Mutations in a minibinder against Fowlpox virus FPV008/FPV253

The target was the putative C-type lectin protein FPV008/FPV253 from Fowlpox virus.

Target sequence: MPILLKKQVSEVSCYAITVLGILCLILFTILVVVTCKWYYAFPYFSKVCPDEWIGYNSKCYYFTINETNWNDSKKLCDVMDSSLIRFDNIETLNFVSRYGKGSYWIDINQNRKIPGINFSLYYEQGVNDICLLFDTSNIIEMSCIFHERTICVKEDRYTHWYTEYMR

Starting binder sequence: MSEEERRRLREEARELAPRLRAELAELRDEIPAEIDYLPWLERKIEENGGGSSEIRAFLQRRKALLAYARRKFASNQAQLAAAEAV

Predicted complex (target, then binder):
């Protein structure tokens, strides 16, 4: 058998092993970089809501002790980087009523989803002197000048991170 | 109780009392109107075969309004009496 043929087959095998070795190192490096990027991008929270806020269903709720008119309630929530509670379903209303007991100012969602309630018949709140409040299990029309408690709502930290990450 | 605390309470009462009076005036008008309206609404619903589920829900909300208004009136009246006693 020609010694030159054995030598060329050995050199081709060494070259192939070297190329595969380099590709494995590249893929391993990519894997490490991607894994480290995901590991350090994952947030660590001691709390998902700020102190004195109550967590429920991916949201944080702040119940005021003091009563205010509707416009001041809305401003208070805006100052805390939150919004006045809006009703998207009855289960949220029932949670809030069990925890906070009493009556609260609510805001209108322009895309109203609560069965049996047609918010398109109500005026723009705060401008037309008629506002909506939640009392026990009912939505009530009242003058916006009345003083009622405020509930401010915002996303919890985990949900905010998850939404930002998955976008 | 210190004189500073007494003065602060009097000042708070002076600011609170006009608001409570305005709310009571609104309720004084609204409660009788609702008391008169509800029996008329109930009669109309009965005359129309008991009404739809939407109309019955509207009736229930009007009853809840009256119940709230009565509680708010009593609460505001008590608060006003306390504020005027300071």
């Amino acid at each position: 058998m020609p010694i030159l043929l054995k030598k060329q087959v050995s050199e081709v095998s060494c070259y192939a092993i070297t190329v595969l070795g380099i590709l494995c190192l590249i893929l391993f490096t990519i894997l490490v970089v991607v894994t480290c990027k995901w590991y350090y991008a994952f947030p660590y929270f001691s709390k998902v809501c700020p102190d004195e806020w109550i967590g429920y269903n991916s949201k944080c709720y702040y119940f005021t002790i003091n009563e205010t008119n509707w416009n001041d309630s809305k401003k208070l929530c805006d100052v805390m980087d939150s919004s006045l509670i809006r009703f998207d379903n009855i289960e949220t209303l029932n949670f809030v009523s069990r925890y906070g007991k009493g009556s609260y100012w609510i805001d209108i969602n322009q895309n109203r989803k609560i069965p049996g309630i047609n918010f398109s018949l109500y005026y723009e709140q705060g401008v037309n002197d008629i506002c909506l409040l939640f009392d026990t299990s009912n939505i009530i029309e009242m003058s916006c000048i009345f003083h009622e408690r405020t509930i401010c709502v915002k996303e919890d930290r985990y949900t905010h991170w998850y939404t930002e990450y998955m976008r | 109780m210190s004189e500073e605390e007494r003065r602060r309470l009097r000042e708070e009462a002076r600011e609170l009392a006009p608001r409570l009076r305005a709310e009571l005036a609104e309720l004084r008008d609204e409660i009788p109107a609702e008391i008169d309206y509800l029996p008329w609404l109930e009669r109309k619903i009965e005359e129309n075969g008991g009404g739809s589920s939407e109309i019955r829900a509207f009736l229930q909300r009007r009853k809840a309004l009256l119940a709230y208004a009565r509680r708010k009136f009593a609460s505001n009246q008590a608060q006003l009496a306390a504020a005027e006693a300071v």

All structures and outcomes here came from computational prediction, and none was measured in an experiment.

Variant 1. Changing the binder's Glu26 to Asp and Arg71 to Tyr gave a weaker predicted binder than the starting design, which served as the first baseline. Glu26, in helix 1, had rested against target Ile145 and Phe146, while Arg71, in helix 2, had formed a salt bridge with target Asp135. The variant could not be placed reliably on the target. The shorter reach of Asp or the loss of the charge pair could have been responsible, but the two were not separated. Neither mutation was kept.

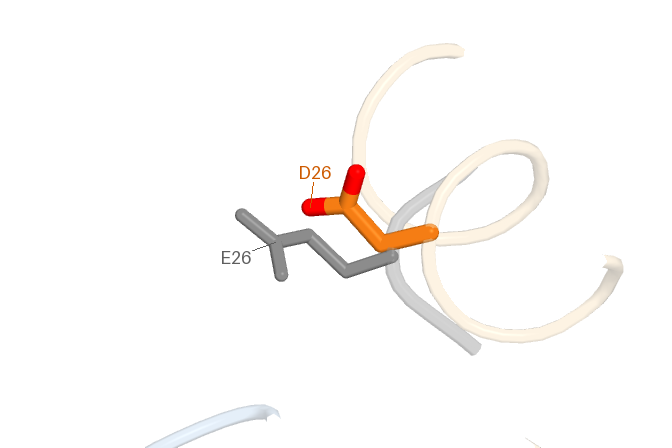
Binder Glu26 to Asp, with the old binder laid onto the new pose, the old side chain in gray and the new in orange; target residues, blue in close-ups, were too distant to draw. The close-ups each come from a single predicted structure, whose polar contacts are dashed; the text follows the consensus of the predictions, so the two can differ.

Variant 2. The effect of binder Gln77 to Ser was predicted to be neutral. Neither side chain made a lasting contact with the target from this helix 2 position. Elsewhere, binder Glu30, Phe58 and Arg61 picked up contacts with target Met142, Tyr122 and Phe119, respectively, while binder Leu65 lost target Ile140 and binder Tyr68 lost target Asp135. These shifts brought no net benefit, and Gln77 stayed.

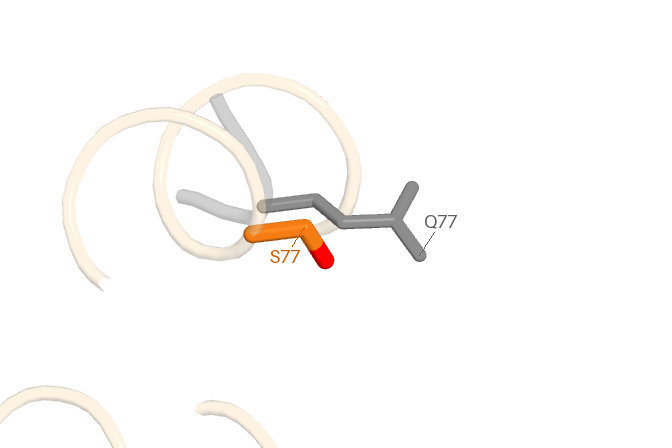
Binder Gln77 to Ser, with no target residue near enough to draw.

Variant 3. With Leu65 to Lys, the binder ranked alongside the baseline in predicted binding. Leu65, in helix 2, had lain against Ile140 and Met142 on a target strand, and Lys kept both contacts. Binder Glu30 also reached target Met142. The hydrocarbon portion of lysine probably stood in for leucine on this nonpolar surface. The baseline was unchanged.

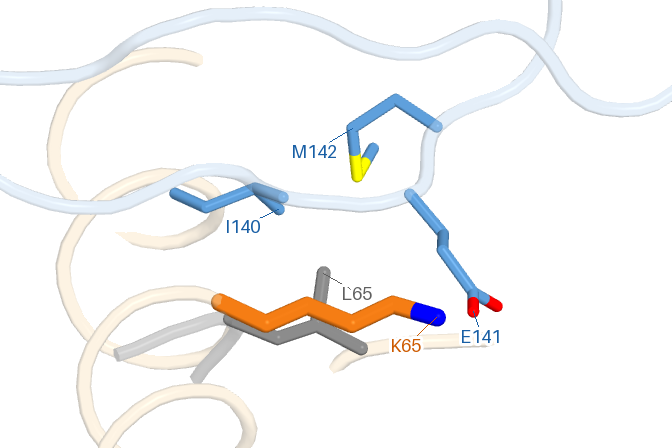
Binder Leu65 to Lys, beside target Ile140, Glu141 and Met142.

Variant 4. Binder Arg19 to Gln led to a large loss of predicted affinity. Arg19, in helix 1, had both hydrogen-bonded to and leaned against His147 in a target loop. With Gln, no dependable binding pose emerged. Glutamine can also donate hydrogen bonds, so the position seemed to need something more, perhaps arginine's length, charge or flat guanidinium group. Arg19 was retained.

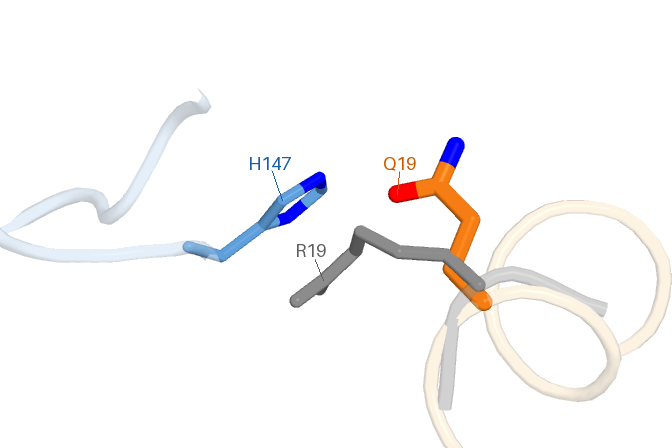
Binder Arg19 to Gln, shown with target His147.

Variant 5. Mutating the binder's Tyr68 to Arg made it a weaker predicted binder than the baseline. From helix 2, Tyr68 had touched target Leu133, Asp135, Ile140, Met142 and Glu148, and had hydrogen-bonded to Glu148. The placement of the Arg variant was uncertain. Although arginine might have paired with either acidic residue, it was probably a poor substitute for an aromatic ring among the nonpolar ones. The mutation was dropped.

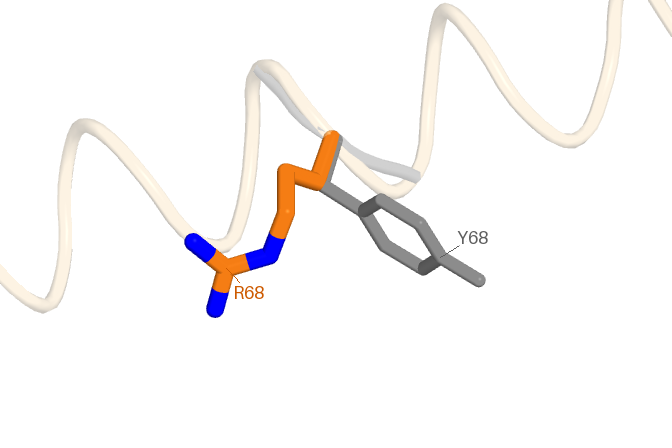
Binder Tyr68 to Arg, with the old binder superimposed on the new pose and no target residue close enough to show.

Variant 6. Binder Glu23 to Arg was strongly unfavorable for modelled binding. Glu23, in helix 1, had sat against target Phe146 and hydrogen-bonded to the backbone of target His147. The variant had no well-defined pose from which to read new contacts. A carboxylate accepts hydrogen bonds, whereas the larger, positive arginine side chain donates them, so the backbone bond probably could not be preserved. Glu23 stayed.

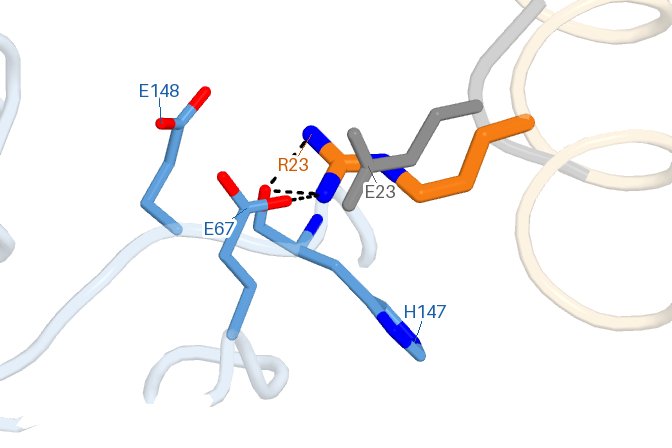
Binder Glu23 to Arg, with the old binder laid onto the new pose and target Glu67, His147 and Glu148 drawn.

Variant 7. With Arg19 to Ser, the binder fell far below the baseline in predicted binding. The hydrogen bond and close contact between binder Arg19 and target His147 again gave way to an unreliable pose. Both a small and a medium-sized neutral polar side chain had now fared badly here, suggesting that polarity alone could not replace arginine's reach or charge. The baseline stood.

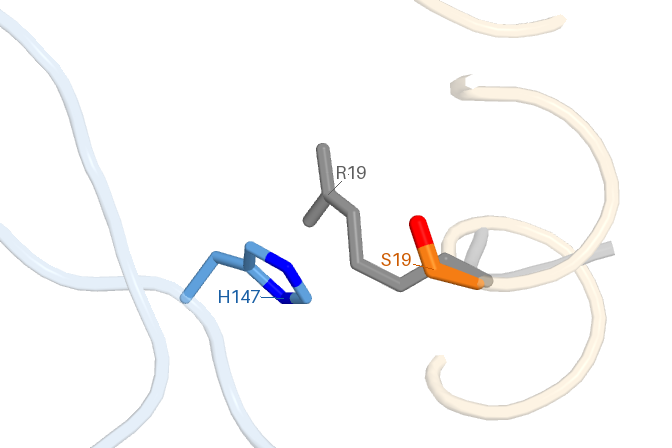
Binder Arg19 to Ser, shown with target His147.

Variant 8. Binder Glu26 to His produced a gain in predicted affinity. Glu26 had contacted target Ile145 and Phe146; His kept Phe146 and exchanged Ile145 for target Ser143. Binder Leu65 meanwhile lost its contact with target Met142. The glutamate had had no salt-bridge partner, and a mostly neutral ring plausibly suited the neighboring phenylalanine better than a negative charge did. This variant became the baseline.

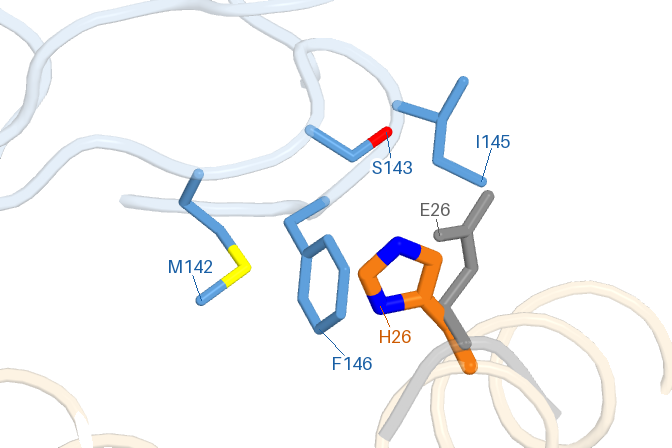
Binder Glu26 to His, near target Met142, Ser143, Ile145 and Phe146.

Variant 9. The binder carrying Arg61 to Tyr was predicted to be about as effective as the baseline. Arg61, in helix 2, had rested on target Phe119. Tyr preserved that contact and added hydrogen bonds to the backbone and side chain of target Glu141. Binder Ala57 and Phe58 also met target Phe119, while binder Leu65 lost target Ile140. The contacts did not explain why these additions brought no advantage. The variant was not adopted.

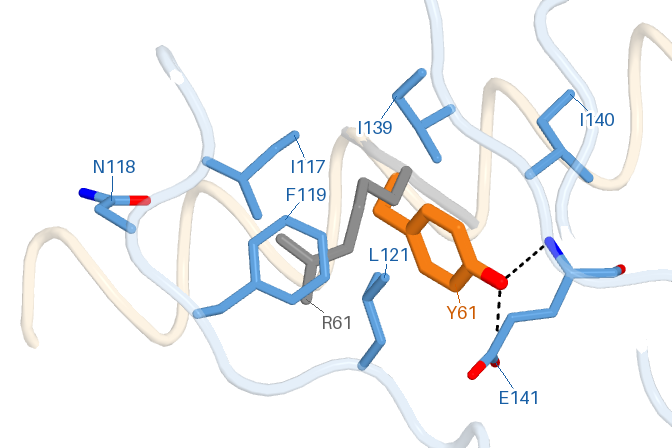
Binder Arg61 to Tyr, among target residues including Phe119, Ile140 and Glu141.

Variant 10. The combined effect of binder Phe58 to Glu and Ser75 to Arg was favorable for computed binding. Both positions lay in helix 2, and position 58 had no persistent target contact before or after. Ser75 had also had none, but Arg75 formed a salt bridge with Glu67 in a target loop, while binder Lys72 lost its bridge to that residue. Arginine may have been the better-placed partner, although a contribution from Glu58 could not be excluded. Both mutations entered the baseline.

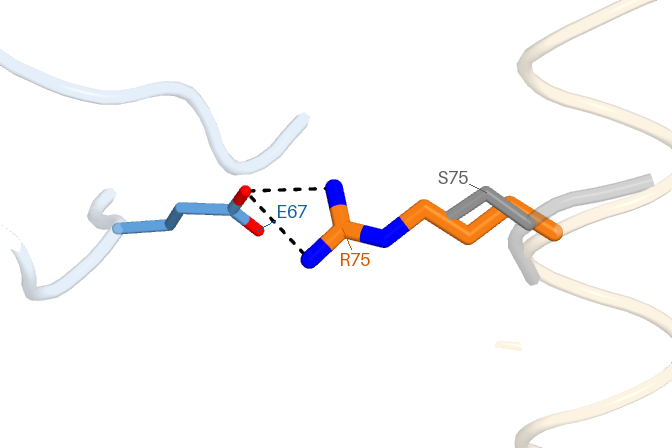
Binder Ser75 to Arg, shown with target Glu67.

Variant 11. With Glu23 to Ser, the binder was predicted to rank below the baseline. Ser only grazed target Phe146 and lacked the glutamate's hydrogen bond to the target His147 backbone. Binder Lys72 also lost contact with Phe146. A new hydrogen bond from binder Arg19 to the target Glu67 backbone did not compensate, nor did contacts of binder Arg61 and Ala64 with target Leu121 and Ile140, respectively. Serine was probably too short to hold this loop as glutamate had, and Glu23 was retained.

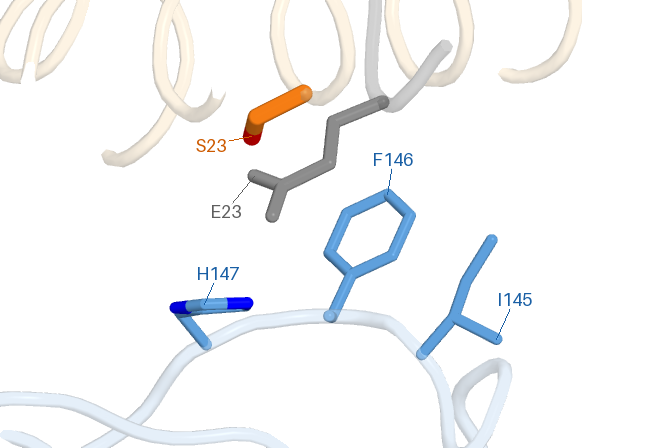
Binder Glu23 to Ser, beside target Ile145, Phe146 and His147.

Variant 12. Binder His26 to Val together with Arg61 to Tyr raised the predicted affinity. Val26 kept the contact with target Phe146 and gave up target Ser143. Arg61, which in this baseline had hydrogen-bonded to the target Asn118 backbone, gave way to a Tyr that lay against target Phe119 and Ile140 and bonded to the target Glu141 backbone. Both new side chains plausibly suited their nonpolar neighbors. Tyr61 alone had been neutral in variant 9, but on a different baseline, so neither mutation could be credited separately. Both were carried forward.

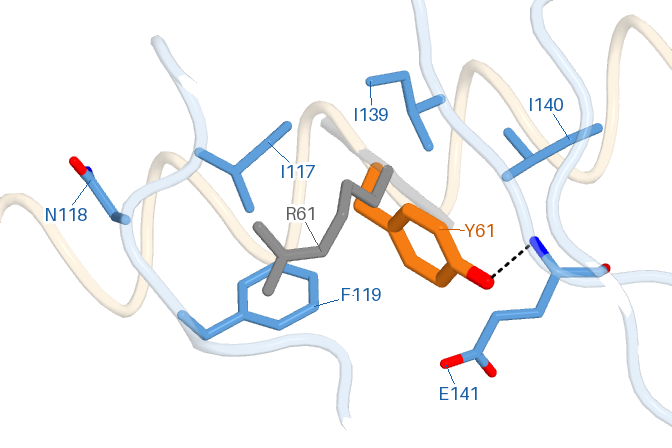
Binder Arg61 to Tyr, with target residues including Asn118, Phe119, Ile140 and Glu141.

Variant 13. Changing Glu30 to Leu made the binder slightly stronger than the baseline in the prediction. Glu30, in helix 1, had made no consistent target contact in that baseline, whereas Leu settled against target Met142. Leucine probably covered the nonpolar methionine more readily than a carboxylate, which is costly to remove from water. Leu30 joined the baseline.

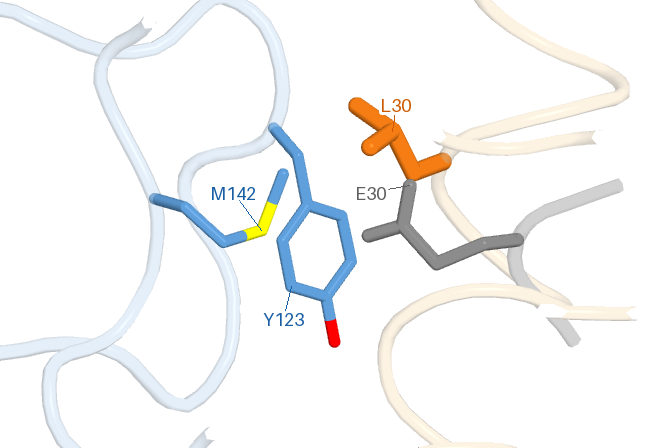
Binder Glu30 to Leu, near target Tyr123 and Met142.

Variant 14. Binder Arg71 to Phe was highly unfavorable for predicted binding. The salt bridge with target Asp135 disappeared, and the binder adopted a different pose in which Phe71 touched target Ser103, Tyr122, Leu133, Asp135, Ile140 and Met142. Much of that surface had originally been covered by binder Tyr68, so the new contacts probably reflected a displaced interface. With variant 1, which also put an aromatic ring here, this suggested that the charge pair helped position helix 2. Arg71 stayed.

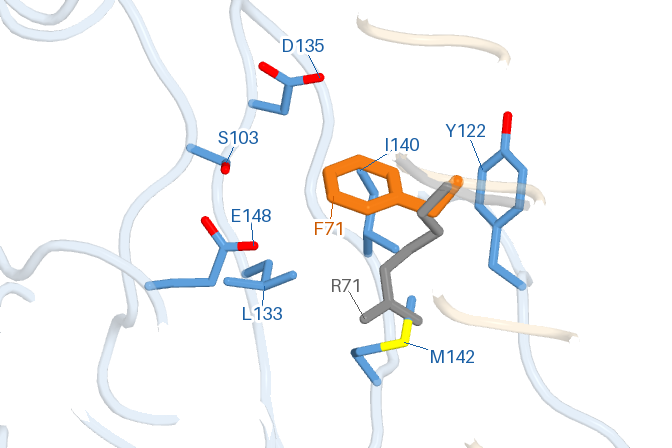
Binder Arg71 to Phe, with the old binder laid onto the new pose, among target residues including Leu133, Asp135, Ile140 and Met142.

Variant 15. Binder Val26 to Leu left the predicted affinity about level with the baseline. Leu kept valine's contact with target Phe146 and also reached target Ile145. Binder Glu54 and Ala57 gained contacts with target Phe119 and Asn118, respectively. A small nonpolar side chain was apparently sufficient at this position, and Val26 was kept.

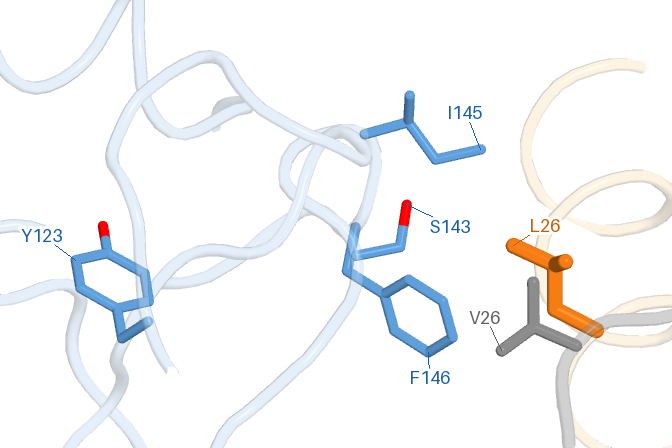
Binder Val26 to Leu, shown with target Tyr123, Ser143, Ile145 and Phe146.

The best design was variant 13, which ranked far above the start and had a confidently predicted interface. Relative to the starting binder, it carried Glu26 to Val, Glu30 to Leu, Phe58 to Glu, Arg61 to Tyr and Ser75 to Arg.

Final binder sequence: MSEEERRRLREEARELAPRLRAELAVLRDLIPAEIDYLPWLERKIEENGGGSSEIRAELQYRKALLAYARRKFARNQAQLAAAEAV

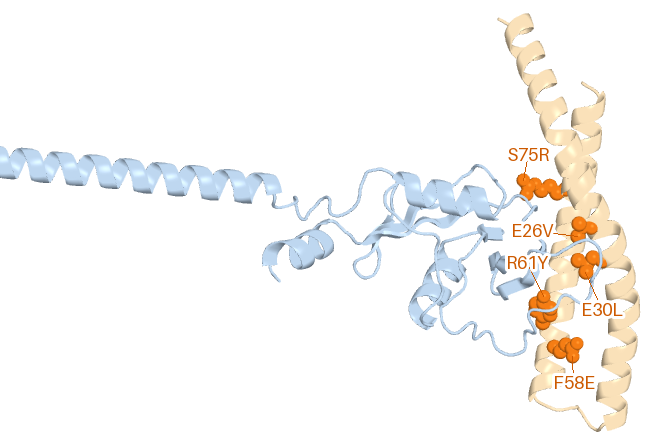
The whole final complex, with the target in pale blue, the binder in pale orange and the side chains that differ from the start as orange spheres.

On helix 1, the predictions favored a binder that held the target's Phe146 and His147 loop with Arg19 and Glu23; every replacement tried at either position did worse. Beside these polar anchors they favored nonpolar side chains, with binder Val26 or Leu26 against target Phe146 and, by a slight margin, binder Leu30 against target Met142. Binder Leu27 also touched Phe146 but was never varied.

On helix 2, they favored Tyr68 over the patch formed by target Leu133, Ile140 and Met142, with a hydrogen bond to target Glu148. Positive side chains met the surrounding acids: binder Arg71, Lys72 and Arg75 paired with target Asp135, Glu148 and Glu67, respectively, although only Arg71 was tested alone. Binder Tyr61, Ala64 and Leu65 lined the target strand from Asn138 to Glu141, and position 65 tolerated Lys. The predictions argued against shortening binder residue 19 or 23, reversing the charge at 23, replacing the ring at 68 with Arg, or trading the salt bridge at 71 for an aromatic side chain.